Scientist: The target is the tail fiber assembly protein from Yersinia.

Target sequence: MNDIWTGTAWEIDQQALKARHIATASQQKTALINQVSDHINILHDAIAIDNQQTDIQQLAALKQYRVALMRIDPDTAPEIDWPALPQ

Starting minibinder sequence: SKIAKKALLTDLELFEEQLKEVLEGPGGEEYKKLEEKAEEKIVKAIEKAETPEEIKKIYKILDKLLEIATEAEEDPSKELIKEAEKLLEELD

Here is the predicted structure of the unmutated complex.
């Protein structure tokens, strides 16, 4: 027998490449969500003490950006439309 | 603070927007009841809030509710409703 070839070497390499793309996308999604969450928490603290240094419209935009990040499916890597960070 | 309370009402509106499609899907009646409870409790909490700590507590709860509504768009479940109801009990 030789049923070692149930998948070709080319197919196995493509599966490994896809897995690496998915892992990279998953790590990027987590990092971006953590980064924006830290920013949102800073703005929450500032607004709670009535600090007028930051734009409350920016807070809403950051929350919408985080929602867009949460909707990203890393399994579609590398073809991912990452949301743009609001200004 | 009037600015902080206005921002909280905006966050409540975002939560309700995120639920619109969930209300049309599986378990939508239970999510509608959740939405009504959340609006009642959050509006009352906003009206009562006098300190930065009270305002921050409401922000944190709304932030978690928005995360739940976003997750419910993809995978509505009874666990998400229970999680949201537990968060609302923190306002009592």
């Amino acid at each position: 027998m030789n049923d070692i070839w149930t998948g070709t070497a080319w197919e196995i390499d493509q599966q490994a490449l896809k897995a690496r793309h998915i892992a990279t996308a998953s790590q990027q999604k987590t990092a971006l969500i953590n980064q924006v969450s830290d920013h949102i928490n800073i703005l929450h603290d500032a607004i709670a003490i009535d600090n007028q240094q930051t734009d409350i419209q920016q807070l809403a935009a950051l929350k919408q950006y985080r929602v867009a990040l949460m909707r990203i499916d890393p399994d579609t890597a590398p073809e991912i439309d990452w949301p743009a960070l609001p200004q | 603070s009037k600015i902080a309370k206005k921002a909280l009402l905006t966050d409540l509106e975002l939560f309700e927007e995120q639920l619109k499609e969930v209300l049309e899907g599986p378990g939508g009646e239970e999510y509608k009841k959740l939405e009504e409870k959340a609006e009642e409790k959050i509006v009352k909490a906003i009206e009562k809030a006098e300190t930065p700590e009270e305002i921050k507590k409401i922000y944190k709860i709304l932030d978690k509710l928005l995360e739940i509504a976003t997750e419910a768009e993809e995978d509505p479940s009874k666990e998400l409703i229970k999680e949201a109801e537990k968060l609302l009990e923190e306002l009592d």

Colleague: All structures and effects on binding here are computed predictions, not experimental measurements.

Scientist: Is the binder mutant Leu14 to Tyr expected to keep, gain or lose binding?

Colleague: It likely loses binding, so the starting design remains our template. Neither version can be placed reliably on the target, which leaves no contacts to explain this change in the binder's first helix.

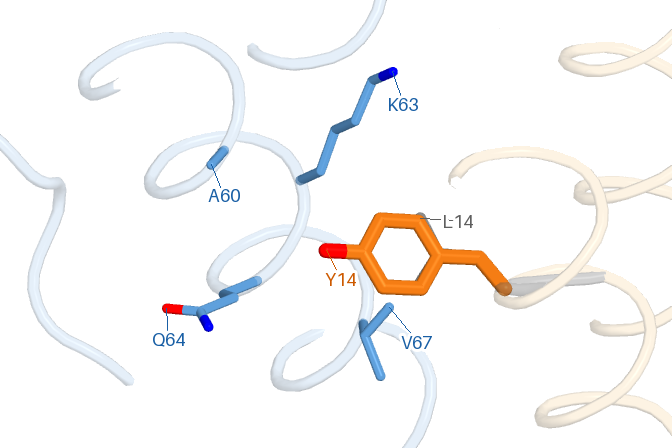
Leu14 to Tyr, with the old binder laid onto the new pose, the old side chain gray, the new one orange, and target Ala60, Lys63, Gln64 and Val67 blue. Dashes in these pictures mark polar contacts in a single prediction; the discussion ignores those that don't recur across predictions.

Scientist: What happens to binding when binder Ser1 changes to Asp?

Colleague: It likely goes down, and Ser stays. The residue sits in a loop at the start of the chain. With both poses uncertain, the cause is unclear.

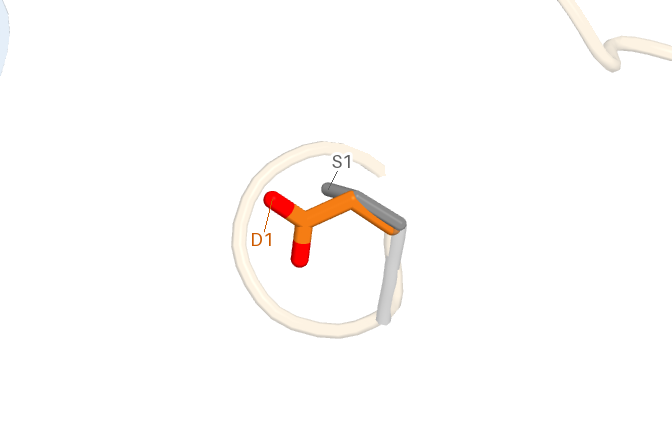
Ser1 to Asp, with the old binder laid onto the new pose and no target residue close enough to draw.

Scientist: Does Thr10 to Asn in the binder cost us any binding?

Colleague: No, it gains predicted binding and becomes the template. The binder now adopts a credible pose, although Asn10, in its first helix, only grazes target Ile56. Thr branches at its beta carbon, which helices tolerate poorly, so the benefit may come from removing that branch.

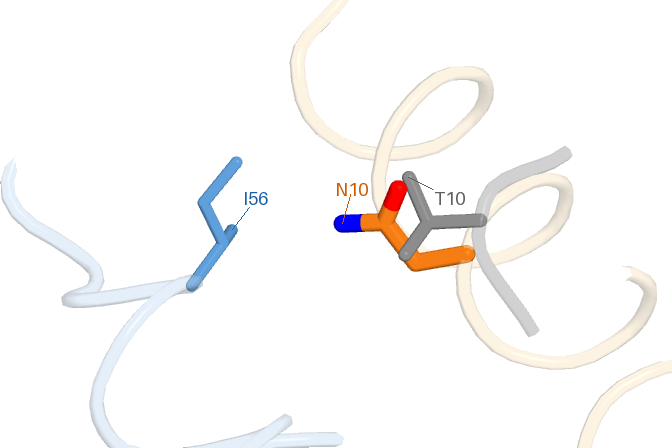
Thr10 to Asn, shown with target Ile56.

Scientist: Say whether binder Leu14 to Pro raises binding.

Colleague: It doesn't; it lowers predicted binding sharply. In the template, Leu14 rests against target Lys63, whereas the mutant has no dependable pose. Proline lacks the backbone hydrogen-bond donor a helix needs and probably distorts this one. We keep Leu.

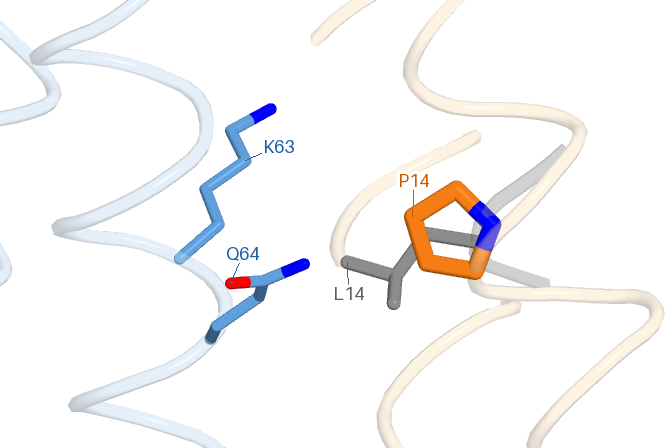
Leu14 to Pro, with the mutant laid onto the earlier design's pose beside target Lys63 and Gln64.

Scientist: Is the Gln18 to Ile version a better binder than the template?

Colleague: Yes, it's predicted to be far better, and we carry it forward. Gln18, in the binder's first helix, hydrogen-bonds to target Arg71. Ile instead packs against target Val67, while binder Ala7 loses contact with target Ile47. Covering a nonpolar valine is plausibly worth more than the polar bond it replaces.

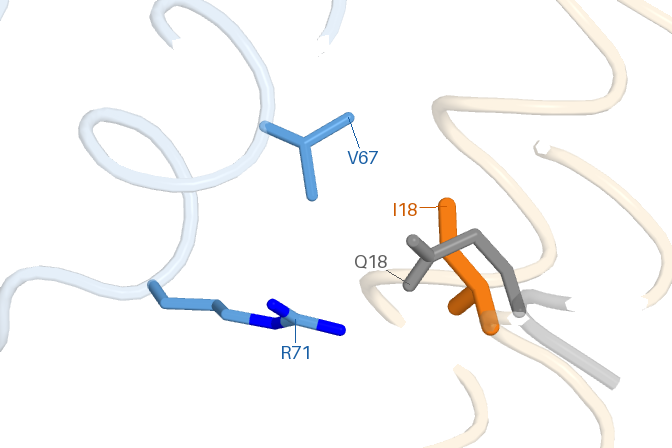
Gln18 to Ile, shown with target Val67 and Arg71.

Scientist: Should binder Tyr59 to Arg keep, gain or lose binding?

Colleague: It likely loses a great deal, so the template stands. From the binder's third helix, Tyr59 lies against target His44, Ile47 and Leu59. With Arg, the binder's placement becomes uncertain. A flexible, charged side chain seems a poor substitute for a ring on this largely nonpolar patch.

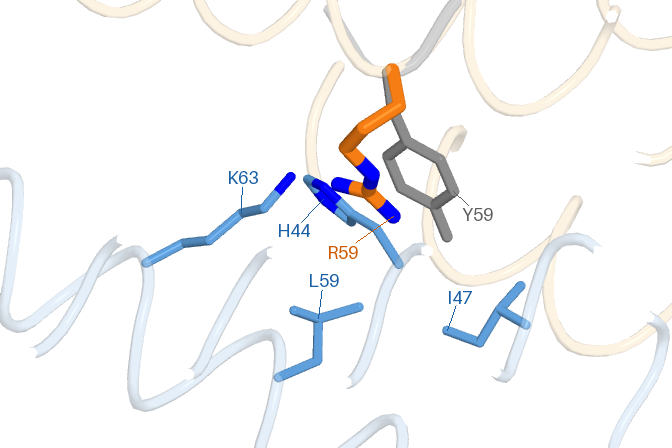
Tyr59 to Arg, with the mutant laid onto the earlier design's pose beside target His44, Ile47, Leu59 and Lys63.

Scientist: How does binding respond to Ala7 to Val in the binder?

Colleague: It likely falls, and we retain Ala. Either residue touches target Ile56, but with Val, binder Lys6 loses its contact there, and binder Leu14 no longer packs against target Lys63 and Gln64. The extra bulk may nudge the first helix out of position.

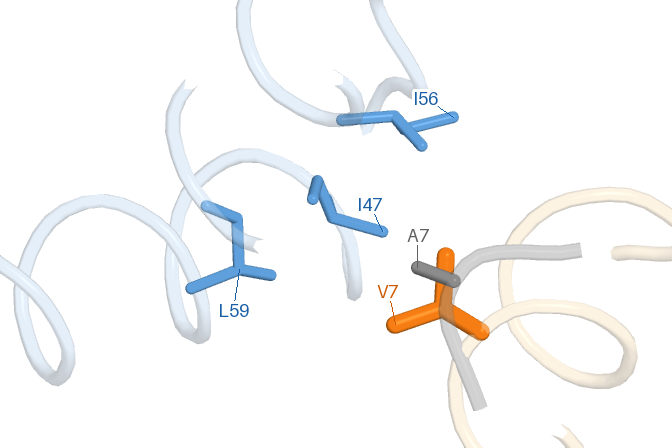
Ala7 to Val, shown with target Ile47, Ile56 and Leu59.

Scientist: Is there a binding cost to binder Tyr59 to Phe?

Colleague: No, there's a large predicted gain, making this the new template. The ring still meets target His44 and Ile47, though the contact with target Leu59 drops out. Phe lacks only the hydroxyl, which suggests this patch prefers a ring with no polar group to bury.

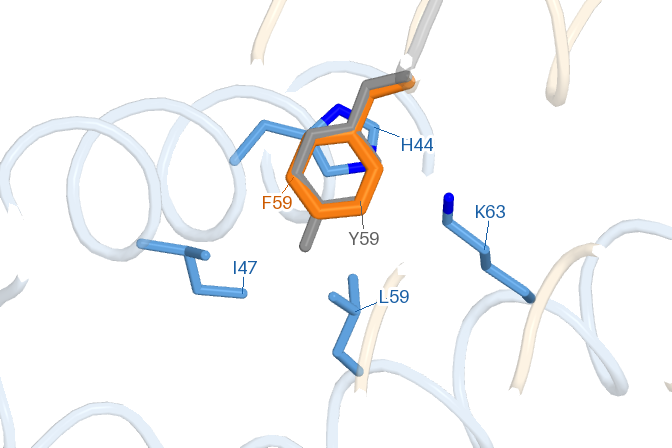
Tyr59 to Phe, shown with target His44, Ile47, Leu59 and Lys63.

Scientist: Does binder Lys20 to Ser raise binding?

Colleague: It doesn't; predicted binding is flat, so Lys stays. Neither side chain makes lasting contact with the target from this first-helix position, which probably explains the tolerance. Binder Phe59 picks up target Leu59 without evident benefit.

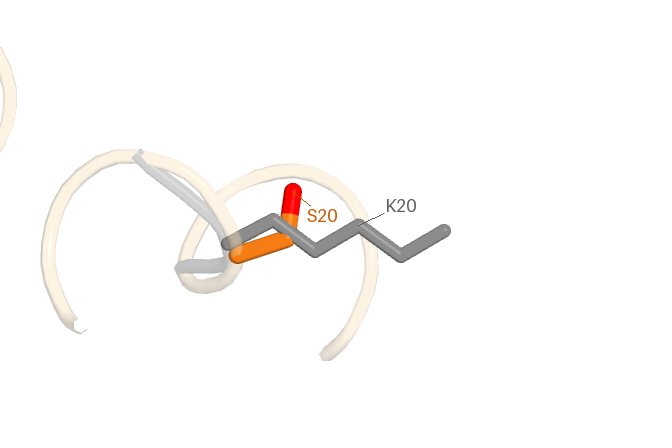
Lys20 to Ser, with no target residue near enough to show.

Scientist: Does the binder with Glu73 to Gln outperform the template?

Colleague: No, they're predicted to be on par, and we keep Glu. Its salt bridge from the third helix to target Arg71 becomes a hydrogen bond with Gln, so a neutral polar partner may suffice. Elsewhere, binder Ile3 gains contact with target Thr54 and Ile56, and binder Phe59 with target Leu59.

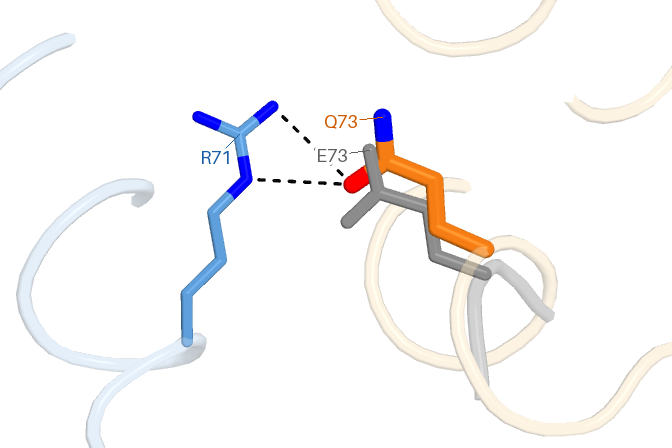
Glu73 to Gln, shown with target Arg71.

Scientist: Would you expect binder Ile18 to Phe to keep, gain or lose binding?

Colleague: To lose it, so Ile remains. Phe preserves the packing against target Val67 and also reaches target Arg71, while binder Ile3 meets target Ile56. Despite those additions, a compact aliphatic side chain appears to fit here better than a broad ring.

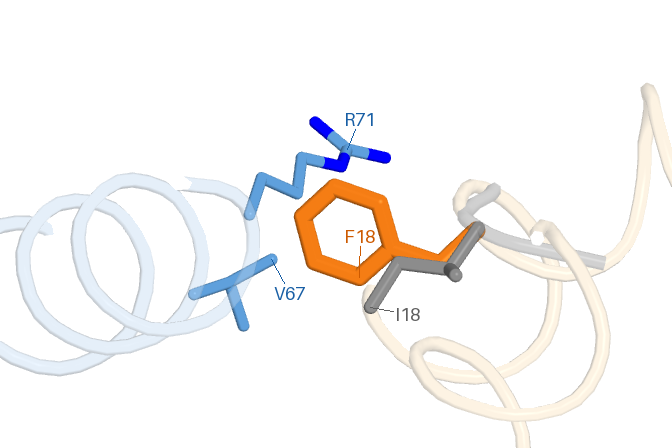
Ile18 to Phe, shown with target Val67 and Arg71.

Scientist: What happens to binding with binder Asn10 to Val?

Colleague: It likely drops, and the template is unchanged. Asn brushes target Ile56 and Ala60, Val brushes only Ala60, and binder Ile3 gains packing against target Thr54 and Ile56. Those contacts explain little. Val is beta-branched like Thr, however, which fits the idea that branching is unwelcome here.

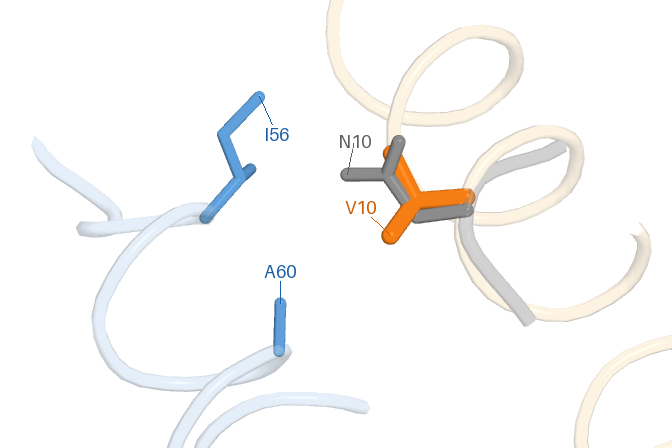
Asn10 to Val, shown with target Ile56 and Ala60.

Scientist: Does binder Leu66 to Tyr cost us anything?

Colleague: Yes, predicted binding weakens, so we keep Leu. From the third helix, Leu scarcely reaches target Lys63, whereas Tyr packs against it. Binder Ile3 gains target Thr54 and Ile56, but binder Leu14 loses target Gln64. The larger ring may disturb the neighboring fit.

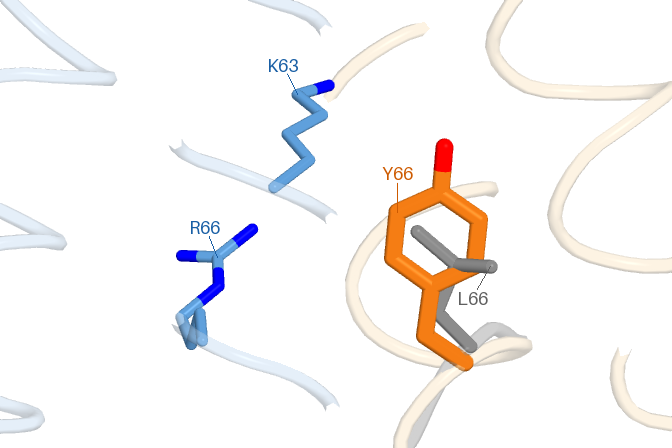
Leu66 to Tyr, shown with target Lys63 and Arg66.

Scientist: Tell me whether binder Phe59 to Asp raises binding.

Colleague: It doesn't; modelled binding falls steeply, and Phe stays. Asp still touches target His44, hydrogen-bonds to it and forms a salt bridge with target Lys63, but gives up target Ile47. Binder Ser1 switches from target Asp50 to Asn51, binder Ile3 replaces binder Lys6 against target Ile56, and binder Leu14 gains target Val67. The new polar bonds apparently cannot repay the loss of the ring's nonpolar packing.

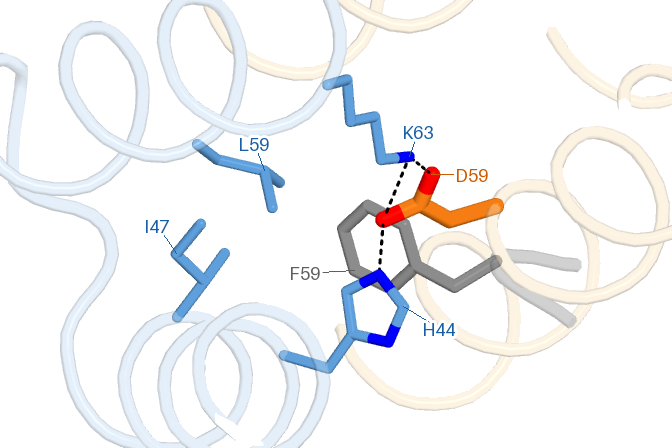
Phe59 to Asp, shown with target His44, Ile47, Leu59 and Lys63.

Scientist: Is the Glu71 to Ala mutant a better binder than the template?

Colleague: No, they're expected to bind about equally, and Glu remains. Neither residue engages the target consistently from this third-helix position, so the side chain seems dispensable. Binder Ile3 adds contacts with target Thr54 and Ile56, to no clear effect.

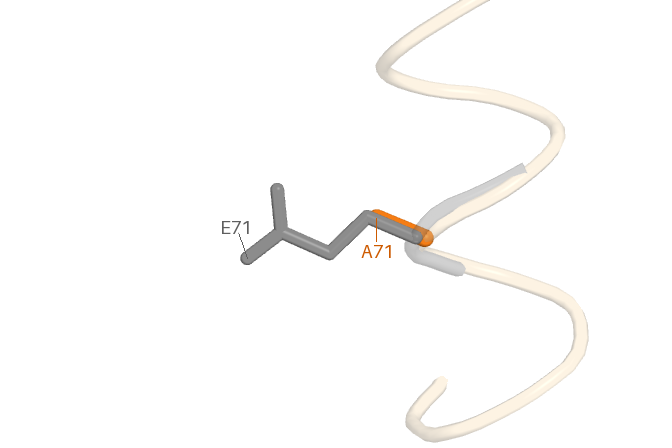
Glu71 to Ala, with no target residue close enough to draw.

Scientist: Is binder Phe59 to Asn likely to keep, gain or lose binding?

Colleague: Likely to lose a lot, so we stay with Phe. Asn holds on to target His44 but not target Ile47. Because Asn is neutral, charge alone probably doesn't explain the Asp result. Both small polar residues fail to cover the target's isoleucine.

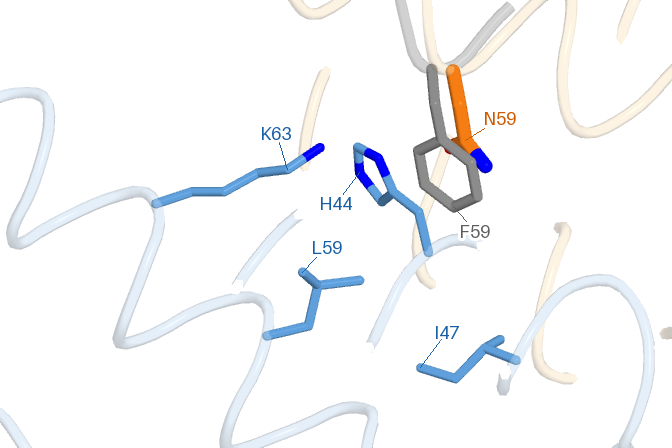
Phe59 to Asn, shown with target His44, Ile47, Leu59 and Lys63.

Scientist: What does binder Asp11 to Ala do to binding?

Colleague: It likely lowers it greatly, and Asp is retained. From the first helix, Asp11 packs against target Lys63 and forms a salt bridge with it. Ala hardly reaches that lysine. Losing the charge pair is the probable cause, and a new contact between binder Ile3 and target Ile56 doesn't compensate.

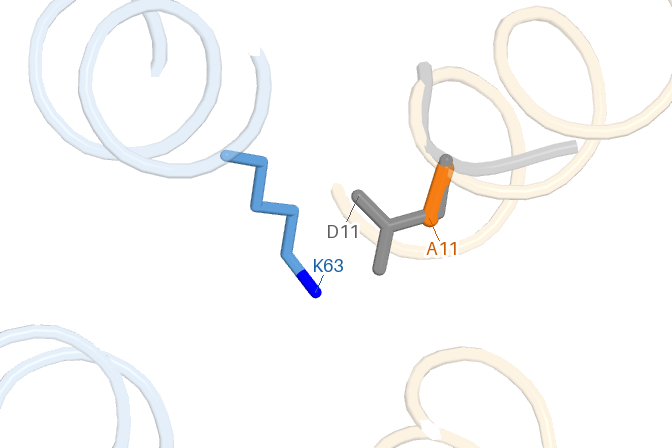
Asp11 to Ala, shown with target Lys63.

Scientist: Do we give up any binding with binder Asn10 to Ser?

Colleague: No, predicted binding holds, though the template keeps Asn. Ser retains the faint contact with target Ala60, while both it and binder Ala7 lose touch with target Ile56. Ser has no beta branch, so shape may matter more here than any particular contact.

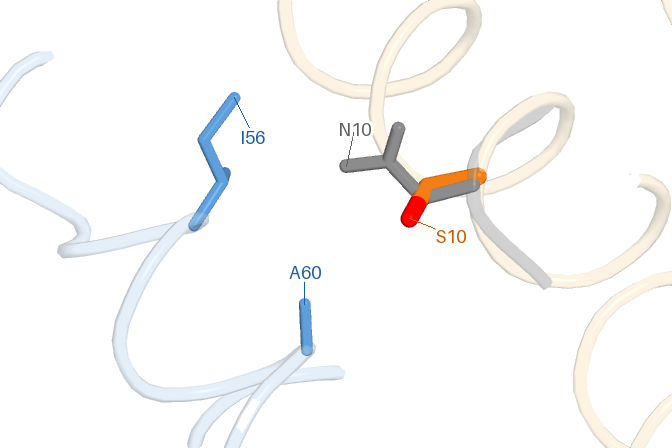
Asn10 to Ser, shown with target Ile56 and Ala60.

Scientist: Say whether binder Ala4 to Phe raises binding.

Colleague: It doesn't; computed binding is level, and Ala stays. Both residues merely skim target Ile47 from the first helix, although binder Ile3 now packs against it. The ring probably lies too far toward the edge of the interface to help.

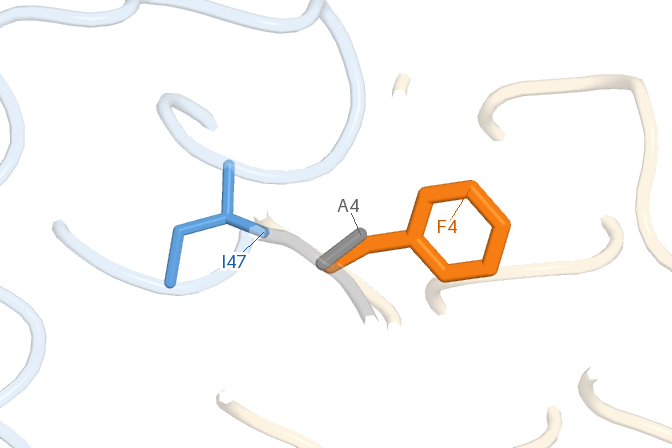
Ala4 to Phe, shown with target Ile47.

Scientist: Which design ranks best overall?

Colleague: The binder carrying Thr10 to Asn, Gln18 to Ile and Tyr59 to Phe. It has a confidently modelled interface and is predicted to bind far better than the starting design.

Its sequence is: SKIAKKALLNDLELFEEILKEVLEGPGGEEYKKLEEKAEEKIVKAIEKAETPEEIKKIFKILDKLLEIATEAEEDPSKELIKEAEKLLEELD

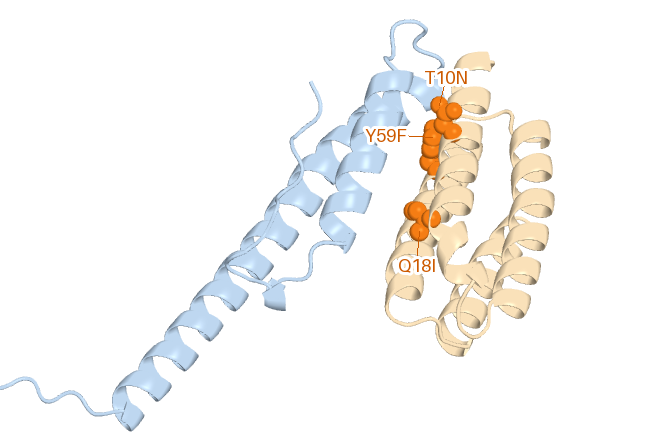
The whole final complex, with the target pale blue, the binder pale orange and the side chains that differ from the start as orange spheres.

Scientist: What does this target want from a binder?

Colleague: The predictions favor two helices that combine nonpolar packing with well-placed charges. Binder position 59 does best with Phe against target His44 and Ile47, position 18 with a compact hydrophobic Ile against target Val67, and position 11 with an acidic Asp paired to target Lys63. They also favor binder Leu14 against target Lys63 and Gln64, a small binder Ala7 beside target Ile56, and Asn or Ser at binder position 10. Either Glu or Gln at binder position 73 suits target Arg71.

The model also pairs binder Lys56 with target Asp45, and binder Asp63 with target Lys63 and Arg66. Binder Pro52 and Ile55 cover target Ala48, and binder Glu67 and Thr70 cover target Met70, though no mutant tests those positions.

On the binder, the predictions argue against polar or charged groups at 59, removing the acid at 11, proline at 14, beta branching at 7 or 10, and Asp at 1. They also disfavor Tyr at 14 or 66 and Phe at 18, even where the larger ring adds contacts.